Biochemist: The target is a ribbon-helix-helix domain-containing protein from Azospirillum, with this sequence: MAGRQGNKEGPVLVCRNVKVSGRRTSLRMEPYIWDSLKEICEREGLTLNDICTQIDQRRGEANLTASIRVFIVSYFRNAIGIRGFSEDGPSSILRKAMDDAIPPFD

The starting design is a 91-residue minibinder: SPEQEAEIERLLREIESLLEEIREEAPDHPDIIEAVRRLEEFVEKAKRIGNLKERIELLQRIADYAKFILLSLKLGIVDKEEVKKEVDEEN

The predicted pose of the binder on its target:
Amino acid sequence: MAGRQGNKEGPVLVCRNVKVSGRRTSLRMEPYIWDSLKEICEREGLTLNDICTQIDQRRGEANLTASIRVFIVSYFRNAIGIRGFSEDGPSSILRKAMDDAIPPFD
Amino acid sequence: SPEQEAEIERLLREIESLLEEIREEAPDHPDIIEAVRRLEEFVEKAKRIGNLKERIELLQRIADYAKFILLSLKLGIVDKEEVKKEVDEEN
């Protein structure tokens, strides 16, 4: 048994209720994930419920929170490329991020 | 315009904060260290762009790249150390 408990706590999770595909769902994620989703929503002109619903519809059996985490990384990865090499706007970034996060099978 | 100047200031502060967080997350990762150096180099190039719209566009790309790196590190998509500790620890 270790002596003293450490002073450090695990990451702080923020719990929010979102409406996903017509259902209210409780999501617990770090503040930086919520901040990233907020930025994406502002860029795309979508609500948080809209983004989460699109991810939910594409994720199949994958965990929703895990799919959101991959989605936000993919979004900013694609934003770099699209701004530098493409005339496509923010909507193309969203589509590519959804495809990357949840690769389609034939 | 005053709005463009304010956006440039905001972006510079955001980039500085993102790069500080990246260095804190991966102080010893050589590819990440090099990426930070490149982003700092691009920030200096952006400061020399006379056209404010063009400067904002480059600064936004730098911020997006920094966000990508930081999120990848925080989510464990990029291993901070290239060591397969889980397999070794099991034995």

Where does it sit?

Structural biologist: Its third helix lies along a mostly helical site, where the target's Y32, I72, V73, F76 and I80 form a hydrophobic patch bordered by E39, R43, R69, R77 and R83. These structures and binding effects are all model predictions, so experiments could disagree.

Biochemist: If E90L were the only swap, would binding stay the same?

Structural biologist: No, predicted binding increases, and this mutant becomes the current lead. Neither side chain holds a steady target contact from this spot in helix 4. The pose shifts, but the contacts don't explain the gain.

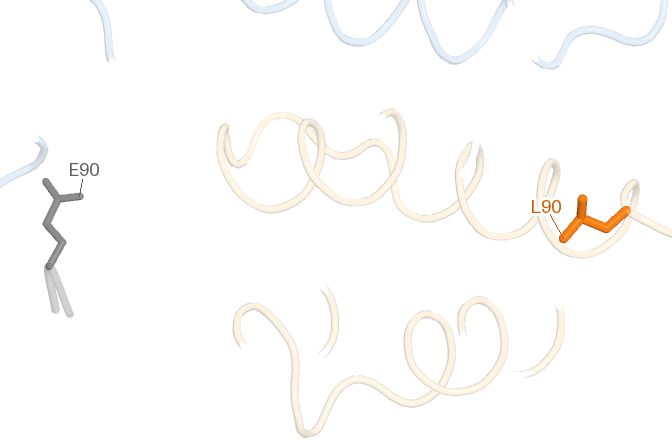
E90L, with the old binder laid onto the new pose, the old side chain gray and the new orange; target residues, blue in close-ups, are too distant to appear. Throughout, dashed lines are the polar contacts of just the one model drawn; only those that persist from model to model count as bonds in the text.

Biochemist: Tell me what F68I with E82D does to affinity.

Structural biologist: It sharply lowers predicted affinity. In the current lead, F68 in helix 3 rests against the target's V73, F76 and R77, while E82 in helix 4 forms a salt bridge with R77. The mutant has no reliable pose, and this pair alone can't assign blame.

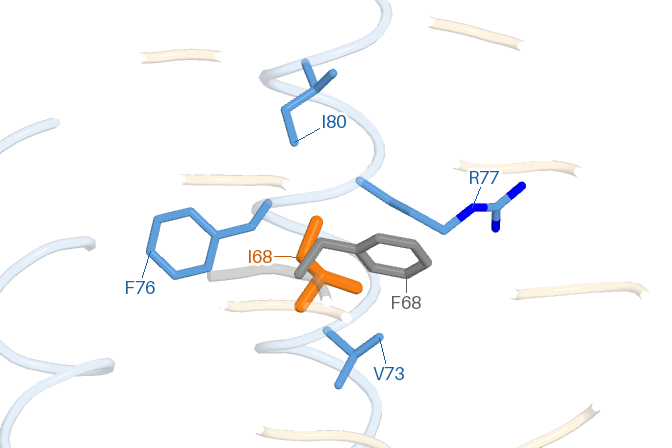
F68I beside target residues V73, F76, R77 and I80.

Biochemist: Evaluate the effect of F68L alone.

Structural biologist: Predicted affinity falls steeply, and the binder can't be placed with confidence. Leucine is hydrophobic too, but probably can't cover the target's V73, F76 and R77 as the broad ring does.

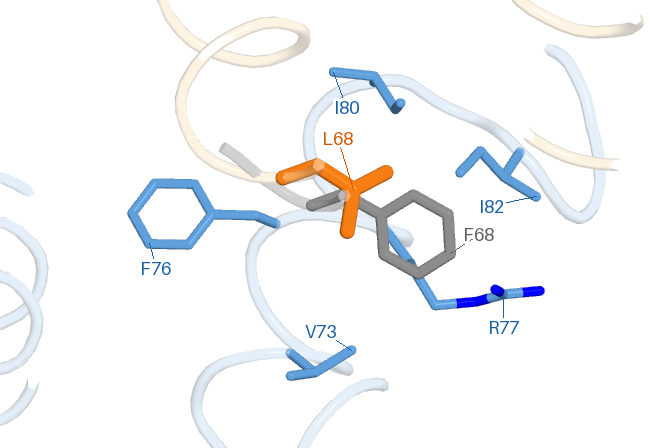
F68L with target residues V73, F76, R77 and I80.

Biochemist: Would binding stay the same with just K67F?

Structural biologist: No, it is predicted to weaken greatly, with no dependable pose. K67 in helix 3 lies against the target's F76 and pairs with E39. Phenylalanine removes a positive charge near the target's R43, but also that salt bridge, which may matter more.

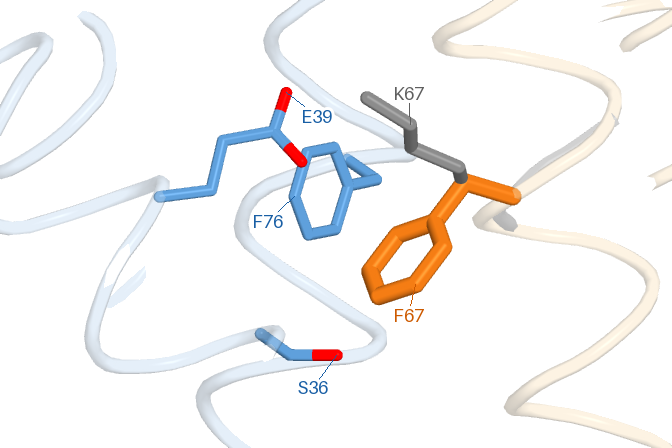
K67F laid onto the earlier pose, with target residues S36, E39 and F76.

Biochemist: What does F68M do to affinity?

Structural biologist: It lowers modelled affinity substantially, again without a trustworthy pose. A flexible hydrophobic chain seems a poor substitute for a flat, rigid ring against the target's V73, F76 and R77.

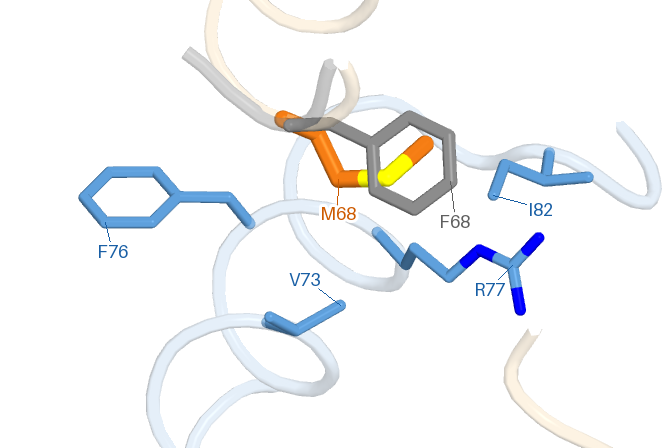
F68M near target residues V73, F76 and R77.

Biochemist: Evaluate I77T together with K85H.

Structural biologist: There is no discernible effect on predicted affinity, so neither is kept. The binder's loop residue I77 only grazes the target's V70, and K85 in helix 4 sits near the like-charged target R77. Neither replacement makes a steady contact. As the pose shifts, binder D64 gains a salt bridge to R83, while binder R61 loses its hydrogen bond to the target's I80 backbone, so the changes may cancel.

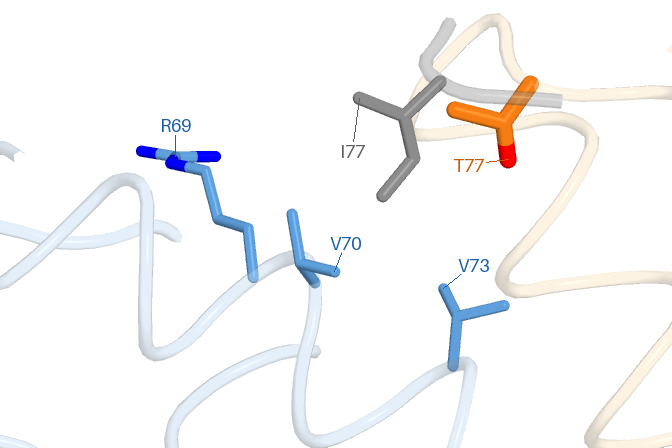
I77T with target residues R69, V70 and V73.

Biochemist: If E82D and E86A were the only differences, would binding hold steady?

Structural biologist: No, computed binding improves, and both join E90L in the current lead. The pose shifts, and D82 lacks E82's salt bridge to the target's R77. Nearby in helix 4, E86 brushes R77 and I80, whereas A86 brushes only I80. These losses don't explain the gain, and neither swap can be credited alone.

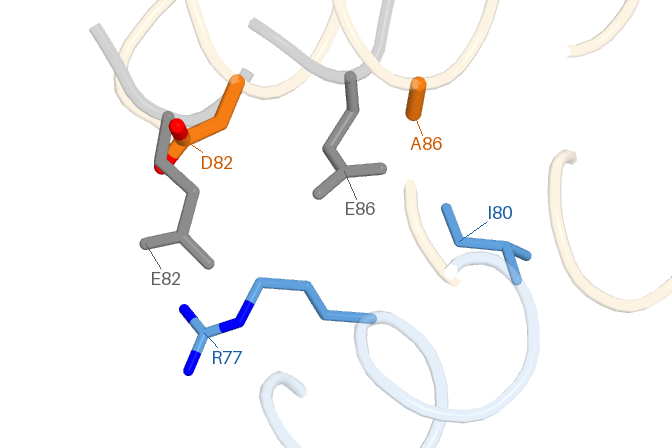
E86A and E82D beside target residues R77 and I80.

Biochemist: Tell me what L75D does.

Structural biologist: It lowers predicted affinity by a wide margin. L75, at the end of helix 3, nestles among the target's Y32, R69, I72 and V73. Aspartate makes a hydrogen bond to Y32 and a salt bridge to R69, but these apparently can't repay the lost hydrophobic packing.

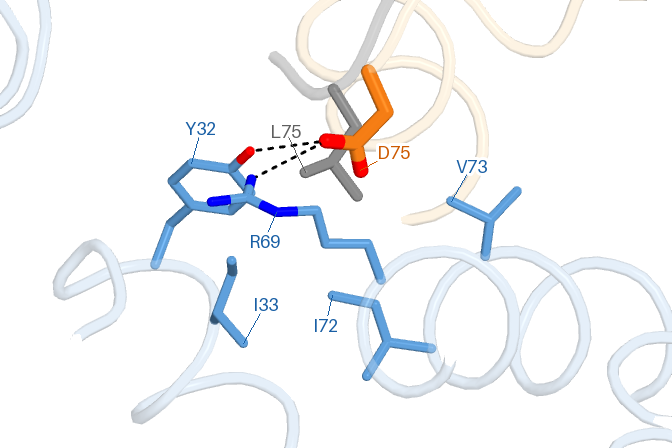
L75D among target residues Y32, R69, I72 and V73.

Biochemist: How do you assess L71I?

Structural biologist: Expected affinity drops heavily. L71 in helix 3 touches the target's Y32, I72 and F76, and isoleucine loses Y32. The pose shifts, and binder L75 comes off I72. Branching closer to the backbone probably gives a poorer fit despite the equal size.

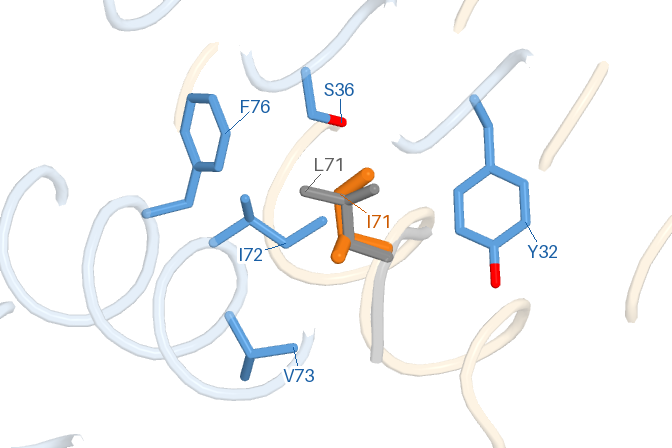
L71I with target residues Y32, I72 and F76.

Biochemist: Would Y65A alone leave binding unchanged?

Structural biologist: No, predicted binding rises greatly, and the swap joins the current lead. Both side chains meet the target's I80 from helix 3. With alanine, binder R61 regains its hydrogen bond to the I80 backbone, D64 settles against the target's F76 and K67 against E39, although contacts with I72 and V70 are lost. Removing the bulky ring may let the helix seat better.

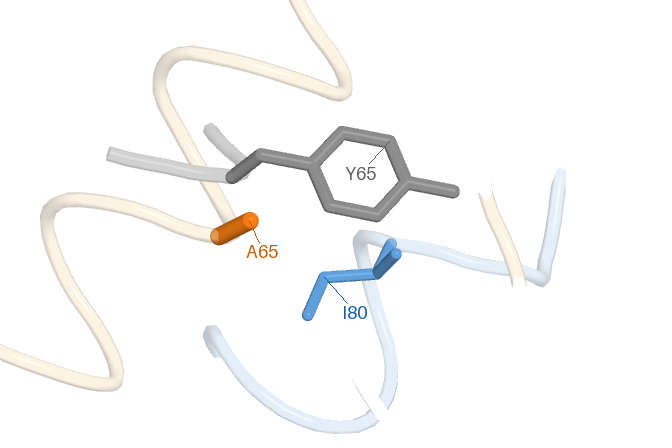
Y65A beside target residue I80.

Biochemist: What do F68R and E89D together do to affinity?

Structural biologist: They lower it severely in the prediction, leaving the pose uncertain. F68 covers the target's V73, F76, R77 and I80, and E89 in helix 4 pairs with R77. Arginine would bring positive charge onto a greasy patch beside R77, and aspartate has less reach, so either could contribute.

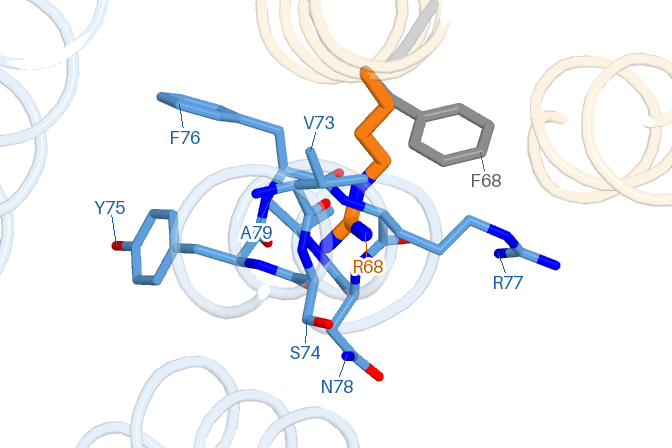
F68R laid onto the earlier pose, with target residues including V73, F76 and R77.

Biochemist: Evaluate D64V combined with A86E.

Structural biologist: Computed affinity decreases greatly. In helix 3, V64 keeps D64's contacts with the target's F76 and A79 and adds I80, but gives up the salt bridge to R43. E86 forms a salt bridge with the target's R77, which A86 simply touches, yet binder E89 loses its own and K85 comes near that arginine. Disturbed charge pairing is plausible, but the swaps aren't separated.

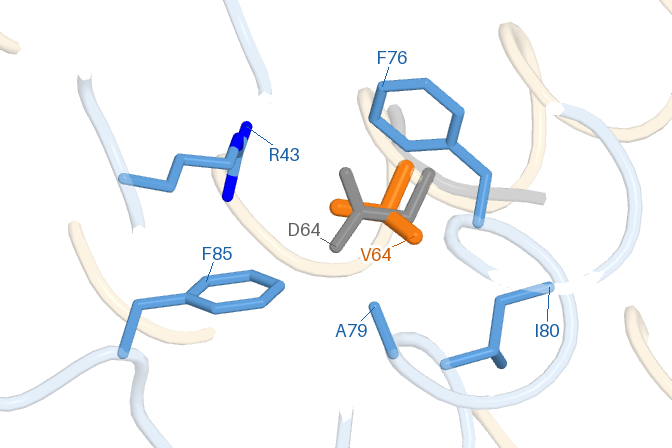
D64V with target residues R43, F76, A79 and I80.

Biochemist: With E89K as the only difference, would binding be the same?

Structural biologist: No, it is predicted to be much weaker. Reversing the charge trades the salt bridge with the target's R77 for a contact with G81. The pose shifts, and binder R61, D64 and A65 lose contacts with I80 or F76, suggesting that the bridge helps position the binder.

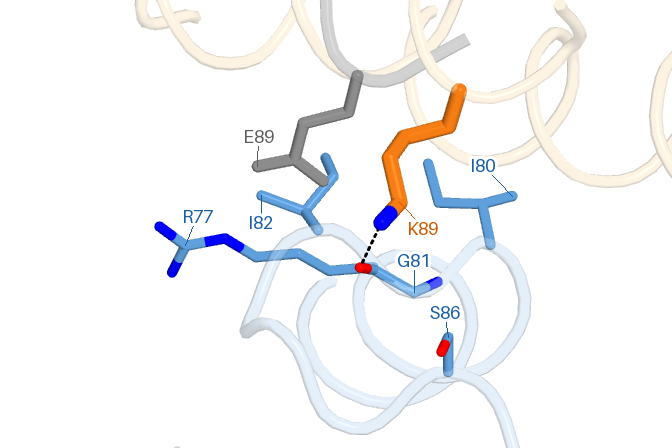
E89K near target residues R77, I80 and G81.

Biochemist: Tell me what F68L with L75A does.

Structural biologist: It cuts modelled affinity sharply. L68 keeps the target's F76, R77 and I80 but misses V73, while A75 loses R69 and only skims Y32. The pose shifts too. F68L alone fares badly in an earlier background, so the cost of L75A is unclear.

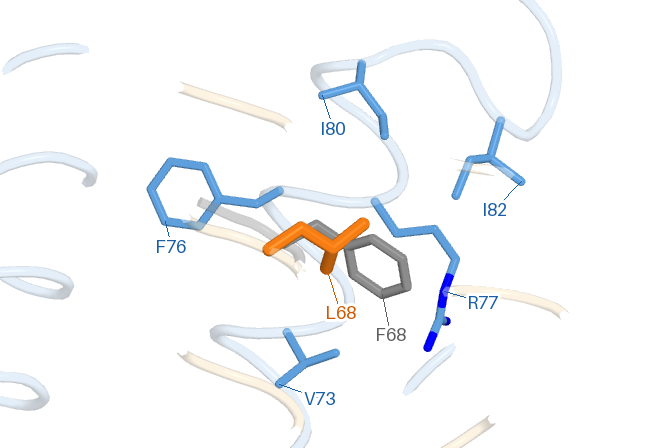
F68L beside target residues V73, F76, R77 and I80.

Biochemist: What is the effect of E57Q?

Structural biologist: Predicted affinity is about the same, and the current lead stays. E57 in helix 3 forms a salt bridge with R83 in a target loop, whereas glutamine makes no lasting contact. That bridge apparently contributes little.

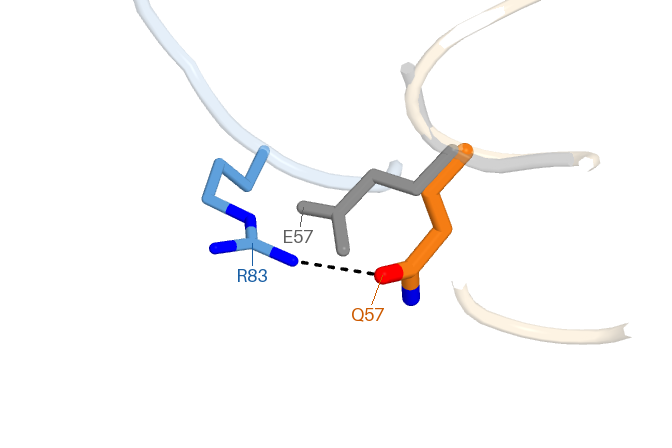
E57Q with target residue R83.

Biochemist: Would binding remain the same with only K67Y?

Structural biologist: No, computed binding falls steeply. Tyrosine still touches the target's F76 and hydrogen-bonds to S36, but the E39 salt bridge disappears and the pose shifts. As with phenylalanine, the lost charge or added bulk may be responsible.

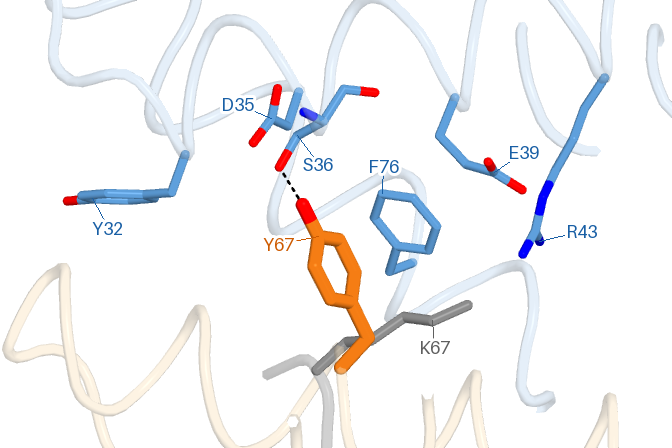
K67Y among target residues S36, E39, R43 and F76.

Biochemist: Which design ranks best overall?

Structural biologist: The one carrying Y65A, E82D, E86A and E90L, which has a confident interface and is predicted to bind far better than the start: SPEQEAEIERLLREIESLLEEIREEAPDHPDIIEAVRRLEEFVEKAKRIGNLKERIELLQRIADAAKFILLSLKLGIVDKEDVKKAVDELN

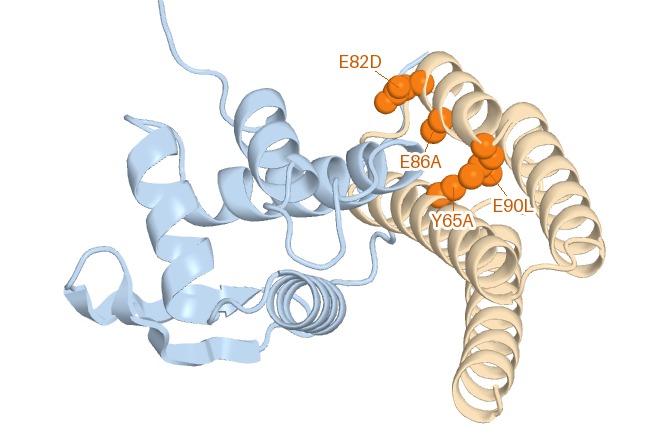
The whole final complex, with the target pale blue, the binder pale orange and side chains that differ from the start as orange spheres.

Biochemist: So what does this target want from a binder?

Structural biologist: The predictions favor a closely fitted hydrophobic face on helix 3: aromatic F68 over the target's V73, F76, R77 and I80, leucines at 71 and 75 against Y32, and a small alanine at 65 facing I80.

Around that face, they favor binder K67 paired with the target's E39, and E89 with R77. D64 opposite R43 probably helps too, though no mutant isolates it. In the final model, binder D82 and A86 also meet R77 and L90 reaches I80, but those contacts vary between designs.

They disfavor replacing the ring at binder position 68, branching near the backbone at 71, an acid at 75, aromatics at 67 and a positive charge at 89. New hydrogen bonds or salt bridges don't guarantee better predicted binding when existing packing or charge pairs are given up for them.